A methionine on an outlying strand marks one end of this site on 1,4-dihydroxy-2-naphthoyl-CoA hydrolase from Planctomycetaceae. From there the site crossed a sheet to a pair of aromatic residues, and the starting 66-residue minibinder covered it with its third strand, second helix and adjoining loops. All structures and changes in binding described here were computed, and none was measured.

Target sequence: MSDKISTYVHRRQVQFSETDMAGIVHFAQFYRYMEEAEHAFLRSVGLSVMMHNADGSILGWPRVRCQCGFKAPAFFEDQLDIEVRVQRIGVKSLTLDFIVTRDDGPEANGGRPTLIAEGSMKTVACTFTPDRKMTSVPVPEAFLSRVEEAGE

Starting binder sequence: SEFREFIEEVARDTDFVIVEVFFDPDRGLLSATLQDGNNIMIIEVQALGQSEDELLAFYKENLNAD

Co-folded model of the target and the binder:
């Protein structure tokens, strides 16, 4: 039995500042939701997108690609579940998939959540020296020991 | 720009169209937004203190890297 995780569900409620005058979430907010879910996923296993190395450098994860397909609108005060899945752990990259659903409660839609959006994010492990030199590096062992690909 | 030409190549043979391409030197942000109907793709990197050329080189090295 593996102690590594490959999925995580981040739950959050849509805030007023995230919506337009009709109460609808603007598409740009979903990138913030995905980032929020990424942070929560890593935090759940004691990791972070920003970690300090003993030599004074910082490990970061610059995002090189982020994609989101929108399926239905989300509204002010909607309860969103954002499922994060580890799609790929490459040599120096981490690709995450995101599935955003709205929890409408047990009496709506046959008790099934509504699909709002599907997305993906590719990040690259990088170290930043104190003089701001950016260098891509292999995925650190701290990550390899705690996360694994979700598989099919 | 060289970044825009790179993004045009990335979009070639896809249904994505380029919506926006920019570099913000104050944030060290190099960004492109592409759209295909309800599918939005953002290709961006942000690193303070890096030039547009340095960020573009990072993209070319890492966009398709494993």
């Amino acid at each position: 039995m593996s102690d590594k995780i490959s999925t995580y569900v981040h739950r959050r409620q849509v805030q007023f500042s995230e919506t337009d005058m009709a109460g609808i979430v603007h598409f740009a907010q979903f990138y913030r939701y995905m980032e929020e879910a990424e942070h929560a996923f890593l935090r759940s296993v004691g990791l972070s997108v920003m970690m300090h190395n003993a030599d004074g450098s910082i490990l970061g994860w610059p995002r090189v690609r982020c994609q989101c397909g929108f399926k239905a609108p989300a509204f002010f005060e909607d309860q969103l579940d954002i499922e994060v899945r580890v799609q790929r752990i490459g040599v120096k990259s981490l690709t995450l998939d995101f599935i955003v659903t709205r929890d409408d409660g047990p009496e709506a839609n046959g008790g099934r959540p509504t699909l709002i959006a599907e997305g993906s994010m590719k990040t690259v492990a990088c170290t930043f020296t104190p003089d701001r030199k950016m260098t891509s590096v292999p995925v650190p062992e701290a990550f390899l020991s705690r996360v694994e690909e979700a598989g099919e | 720009s060289e970044f825009r030409e790179f993004i045009e190549e990335v979009a070639r043979d896809t249904d994505f169209v380029i919506v926006e391409v920019f570099f913000d030197p104050d944030r060290g942000l190099l960004s492109a937004t592409l759209q295909d109907g309800n599918n939005i793709m953002i290709i961006e990197v942000q690193a303070l203190g890096q030039s547009e050329d340095e960020l573009l080189a990072f993209y070319k090295e890492n966009l398709n890297a494993d």

Trial 1 changed binder leucine 48 to tyrosine, and the modelled interaction stayed about the same. The loop leucine had rested against target Arg132, whereas the ring only grazed it. The starting design remained the current lead.

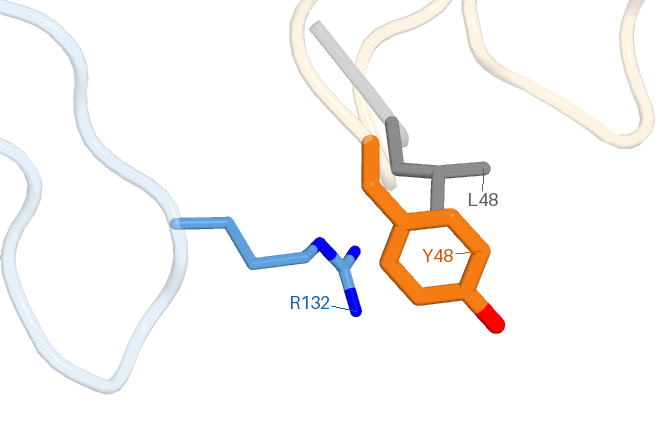
Leucine 48 to tyrosine near target Arg132, with the old side chain gray, the new one orange and target residues blue. Throughout, dashed lines are the polar contacts of just the one model drawn; the text follows the consensus of the predictions, so the two can differ.

Trial 2 combined glutamate 44 to isoleucine with alanine 65 to glycine, and the binder was predicted to bind more weakly. Glu44, on the third strand, had formed a salt bridge with target Arg63, and the backbone of Ala65 had hydrogen-bonded to target Lys122. The variant could not be placed reliably, leaving the role of each substitution unclear.

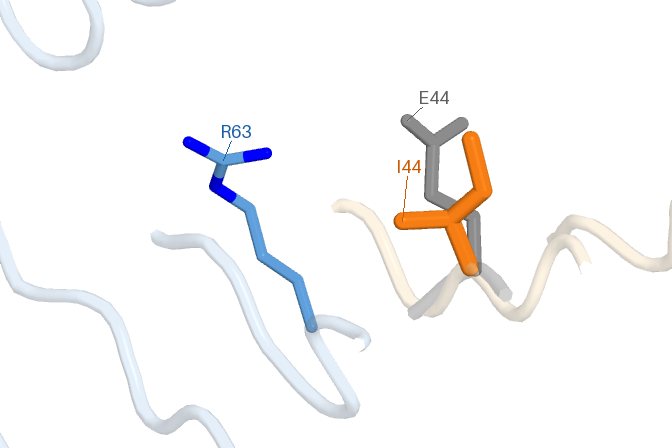
Glutamate 44 to isoleucine, with target Arg63.

With phenylalanine 16 to leucine and aspartate 66 to tyrosine, trial 3 gave a weaker modelled interaction. Binder position 16, in a loop, lost a marginal contact with target Gln67. The terminal Asp66 had made a salt bridge to target Arg88 and backbone hydrogen bonds to Val91 and Lys92. Tyrosine lay against Arg88 and kept only the Val91 bond. Losing the charge plausibly mattered, though it was not tested alone.

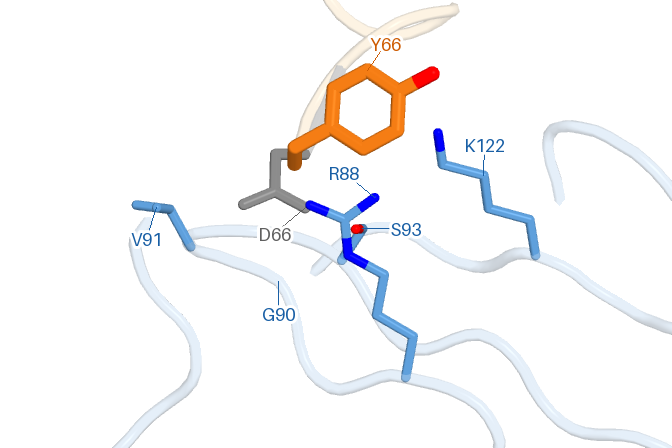
Aspartate 66 to tyrosine, with target Arg88, Gly90 and Val91.

Trial 4 paired isoleucine 40 to threonine with alanine 47 to valine, and predicted binding weakened. On the third strand, Ile40 had nestled among target Phe27, Tyr31 and Phe70. The smaller, polar threonine reached only Phe27 of these, while retaining the backbone bond to target Cys68. Val47 touched target Phe128 and Met134 as alanine had. Poorer coverage of the aromatic cluster was one possible cause.

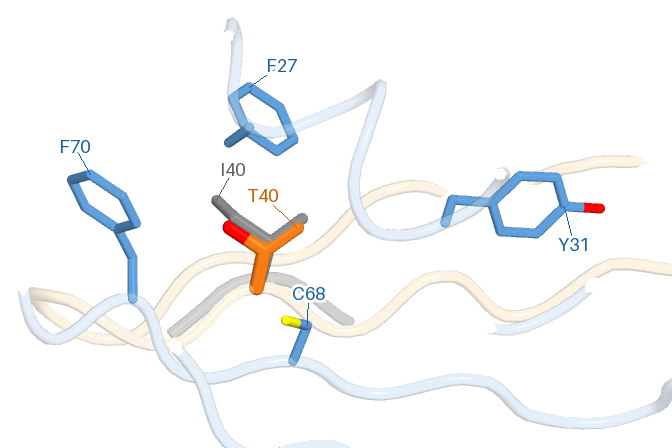
Isoleucine 40 to threonine, with target Phe27, Tyr31, Cys68 and Phe70.

In trial 5, leucine 55 to tryptophan made the modelled interaction much weaker. This leucine in the binder's second helix had only brushed target Met134. No dependable arrangement emerged with tryptophan, so a poor fit for the large ring could only be inferred.

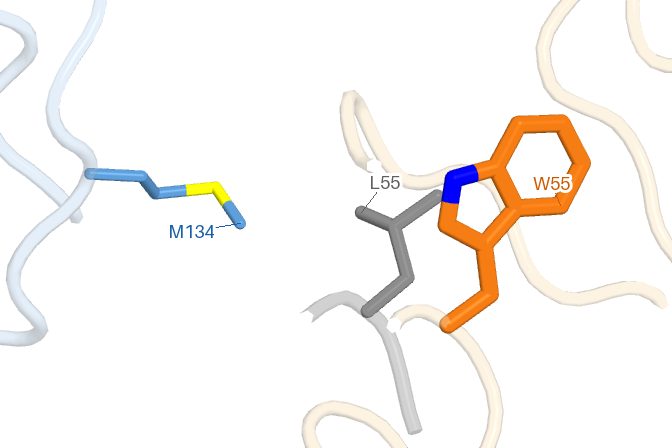
Leucine 55 to tryptophan, with target Met134.

Trial 6, glutamate 44 to leucine, was predicted to bind more weakly. The binder's placement was uncertain, and leucine could not replace the salt bridge to target Arg63. Both hydrophobic replacements here fitted the idea that the arginine favored an acidic partner.

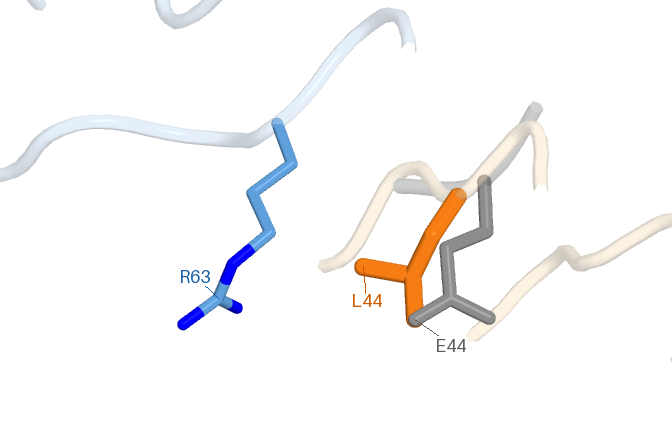
Glutamate 44 to leucine, with target Arg63.

In trial 7, alanine 47 to glycine made the modelled interaction stronger. The loop alanine had touched target Phe128 and Met134, while glycine scarcely reached Phe128. Its neighbors gained, however: binder Leu48 and Gln50 met Phe128, and Leu55 settled against Met134. Removing the methyl group probably let this region sit closer. The variant became the current lead.

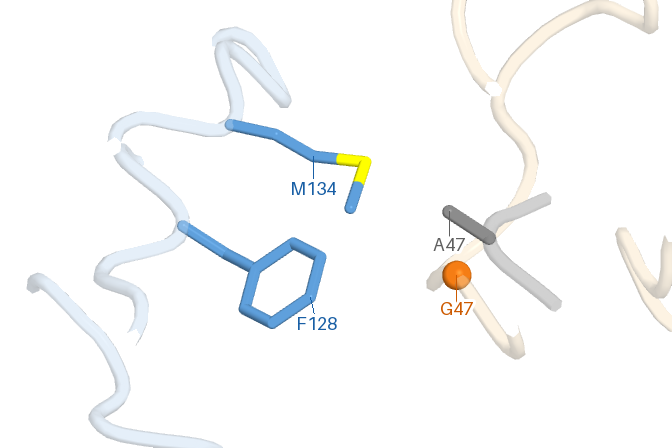
Alanine 47 to glycine, with target Phe128 and Met134.

Trial 8 shortened methionine 41 to alanine, leaving predicted binding essentially unchanged. The strand methionine had lain against target Gln67, and alanine only skimmed Cys66 and Gln67. The long side chain appeared dispensable, but the current lead stood.

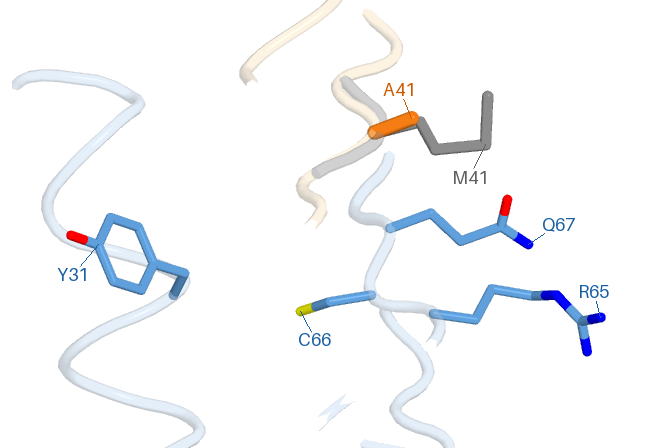
Methionine 41 to alanine, with target Cys66 and Gln67.

Asparagine 38 to phenylalanine and aspartate 66 to leucine, together in trial 9, weakened the modelled interaction. Binder Phe38 kept the loop's backbone bond to target Phe70 and added side-chain contact with it. Leu66 gave up the salt bridge to target Arg88 and the backbone bonds to Val91, Lys92 and Ser93. Those losses may have outweighed the aromatic contact.

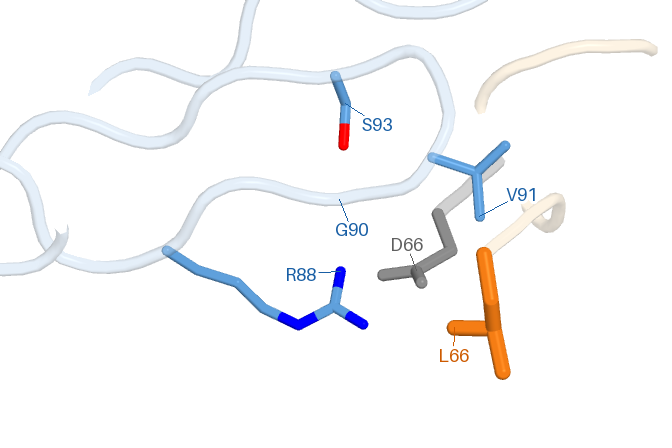
Aspartate 66 to leucine, with target Arg88, Val91 and Ser93.

Trial 10 joined valine 45 to phenylalanine with aspartate 66 to leucine, and the result was predicted to bind much more weakly. The strand valine had lightly touched target Pro62, Arg63 and Met134, while the ring pressed against all three and Val64. Leu66 retained hydrogen bonds to the target loop this time, but no salt bridge. Binder Ile40, Gln50 and Leu55 each lost a contact, suggesting a shifted interface, though neither substitution was isolated.

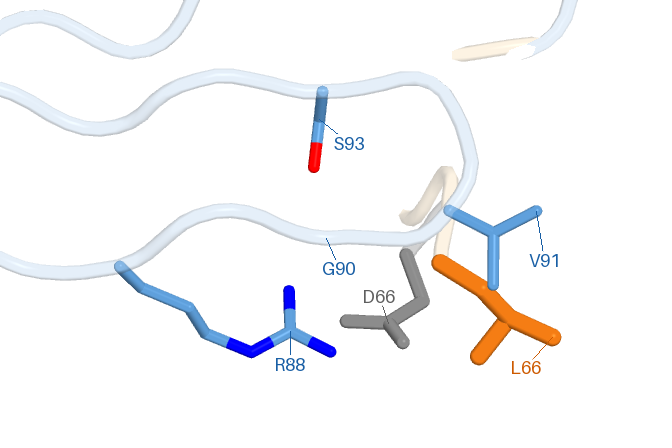
Aspartate 66 to leucine, with target Arg88, Gly90, Val91 and Ser93.

Trial 11 introduced phenylalanine 6 to tyrosine and phenylalanine 16 to tryptophan, and the binder was predicted to bind more tightly. Position 6, in the first helix, had no persistent target contact either way, and Trp16 gained only a glancing one with target Gln67. Binder Tyr59 even lost a hydrogen bond to the backbone of target Val64. The contacts did not explain the gain. Both substitutions entered the current lead.

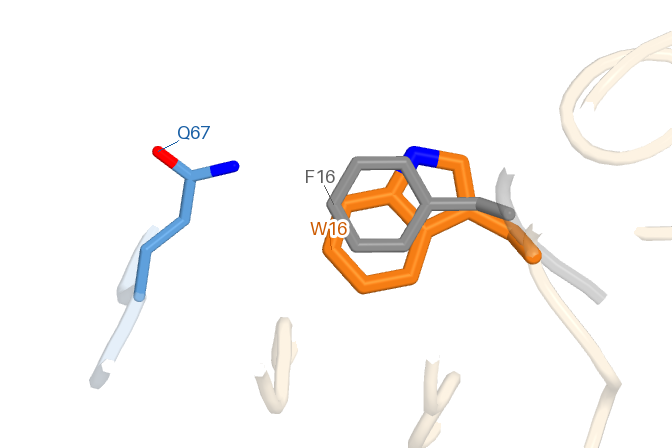
Phenylalanine 16 to tryptophan, with target Gln67.

The modelled interaction got weaker with isoleucine 40 to arginine in trial 12. Arginine preserved the contacts with target Phe27, Phe70 and Cys68, and added contact with Tyr31, including a hydrogen bond from the binder backbone. A charge among aromatic rings may have cost more than those additions supplied.

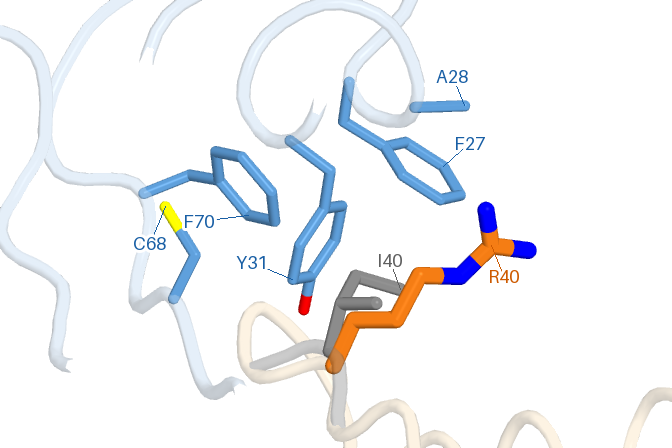
Isoleucine 40 to arginine, with target Phe27, Tyr31, Cys68 and Phe70.

In trial 13, glutamine 50 to asparagine weakened predicted binding. The shorter loop amide still hydrogen-bonded to the backbone of target Arg132 and touched Met134, but no longer reached Phe128. Binder Leu48 also lost Phe128, and Phe58 lost target Val124. Glutamine's extra methylene seemed to let it bond and pack at once.

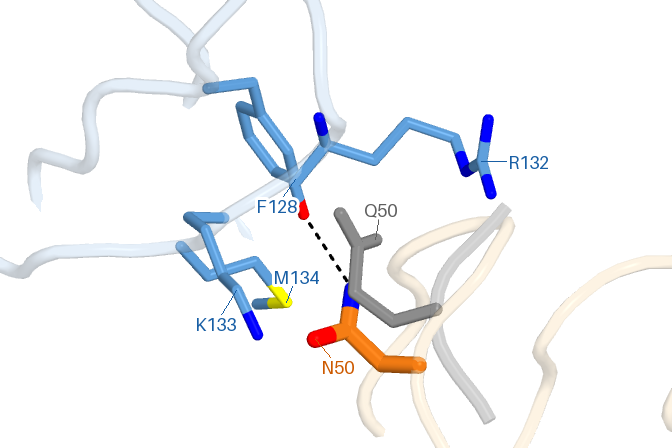
Glutamine 50 to asparagine, with target Phe128, Arg132 and Met134.

Trial 14 made asparagine 38 to isoleucine alongside tyrosine 59 to tryptophan, giving a weaker modelled interaction. Ile38 held the backbone bond to target Phe70 but lost the packing that asparagine had by then acquired. In the second helix, Trp59 stayed against target Val64 and added a hydrogen bond to its backbone. Either substitution could have been responsible.

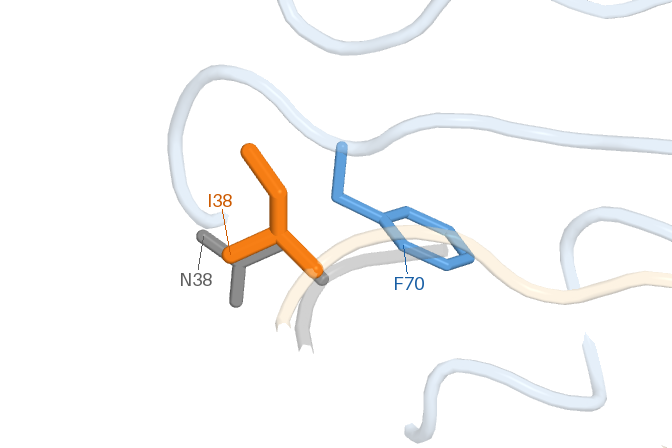
Asparagine 38 to isoleucine, with target Phe70.

Isoleucine 40 to phenylalanine, in trial 15, made no appreciable difference to predicted binding. The ring touched target Phe27 and Phe70 and kept the backbone bond to Cys68, just as isoleucine had. The cluster apparently accepted either sizeable nonpolar group, and the current lead kept isoleucine.

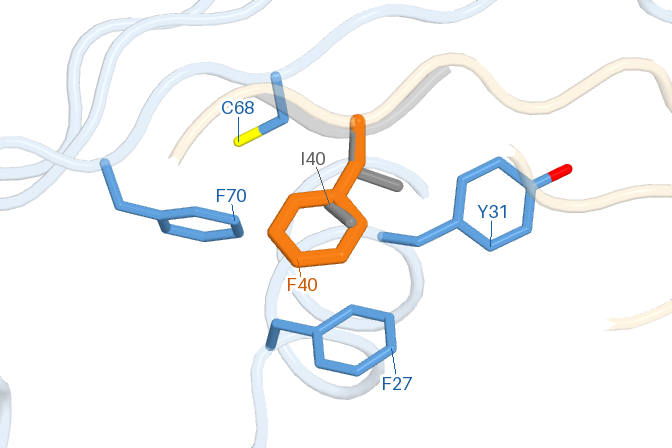
Isoleucine 40 to phenylalanine, with target Phe27, Cys68 and Phe70.

After leucine 55 to methionine in trial 16, the binder was predicted to bind more weakly. Leucine's firm contact with target Met134 dwindled to a faint one, and binder Arg27 came near the like-charged target Arg32. Taken with the tryptophan result, this suggested that leucine's compact, branched shape suited the space.

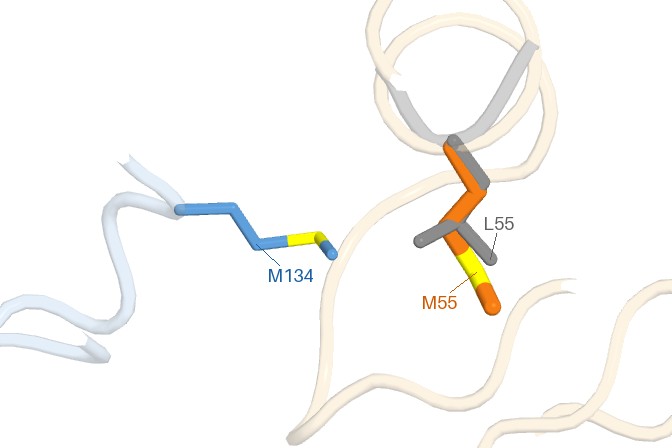
Leucine 55 to methionine, with target Met134.

Trial 17 changed tyrosine 59 to leucine, and the modelled interaction got much stronger. Both side chains lay against target Val64, so the visible gains were elsewhere. Binder Glu44 formed a backbone hydrogen bond with Val64, Met41 met target Arg65, and Glu61 made a salt bridge with target Lys92, although Asn38 and Leu48 each lost a contact. The smaller side chain probably let strand and helix seat more closely. This variant became the current lead.

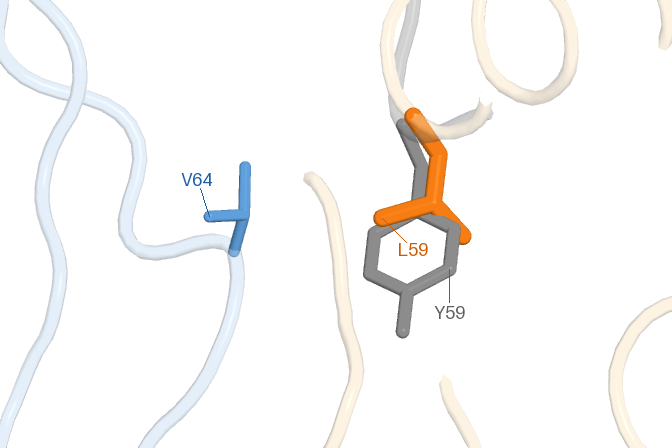
Tyrosine 59 to leucine, with target Val64.

The best design overall carried phenylalanine 6 to tyrosine, phenylalanine 16 to tryptophan, alanine 47 to glycine and tyrosine 59 to leucine. Its interface was modelled with confidence, and it was predicted to bind much more tightly than the starting design.

Final binder sequence: SEFREYIEEVARDTDWVIVEVFFDPDRGLLSATLQDGNNIMIIEVQGLGQSEDELLAFLKENLNAD

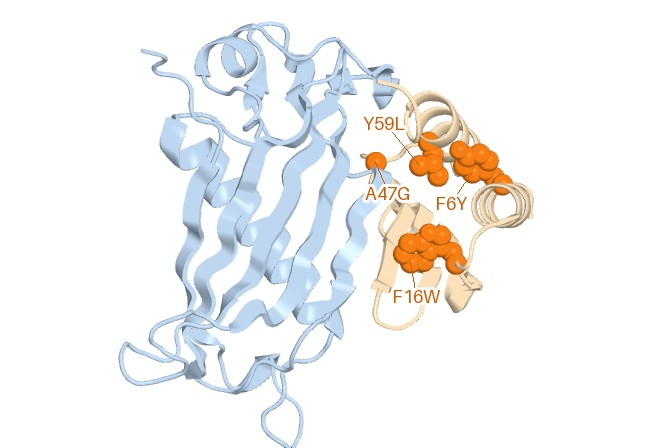
The final complex, with the target pale blue, the binder pale orange and side chains that differ from the start as orange spheres.

The predictions favored a binder whose backbone paired with target Val64, Cys66, Cys68 and Phe70 through binder positions 44, 42, 40 and 38. Position 40 called for isoleucine or phenylalanine at the aromatic cluster, and position 44 for an acid opposite target Arg63. Around target Phe128 and Met134, the preferred binder residues were Gly47, Gln50 and Leu55, while Leu59 suited target Val64. Binder Phe58 covered the neighboring nonpolar surface, though it was never varied. Asp66 opposite target Arg88 looked worth keeping, with the caveat that it was only changed in pairs.

The predictions argued against removing those acids, placing a charged or small polar group at 40, shortening 50, or adding bulk at 55 and possibly 45 and 59. Extra contacts at a substituted residue were an unreliable guide, and the two single substitutions that improved predicted binding both made a side chain smaller while other residues gained contact with the target.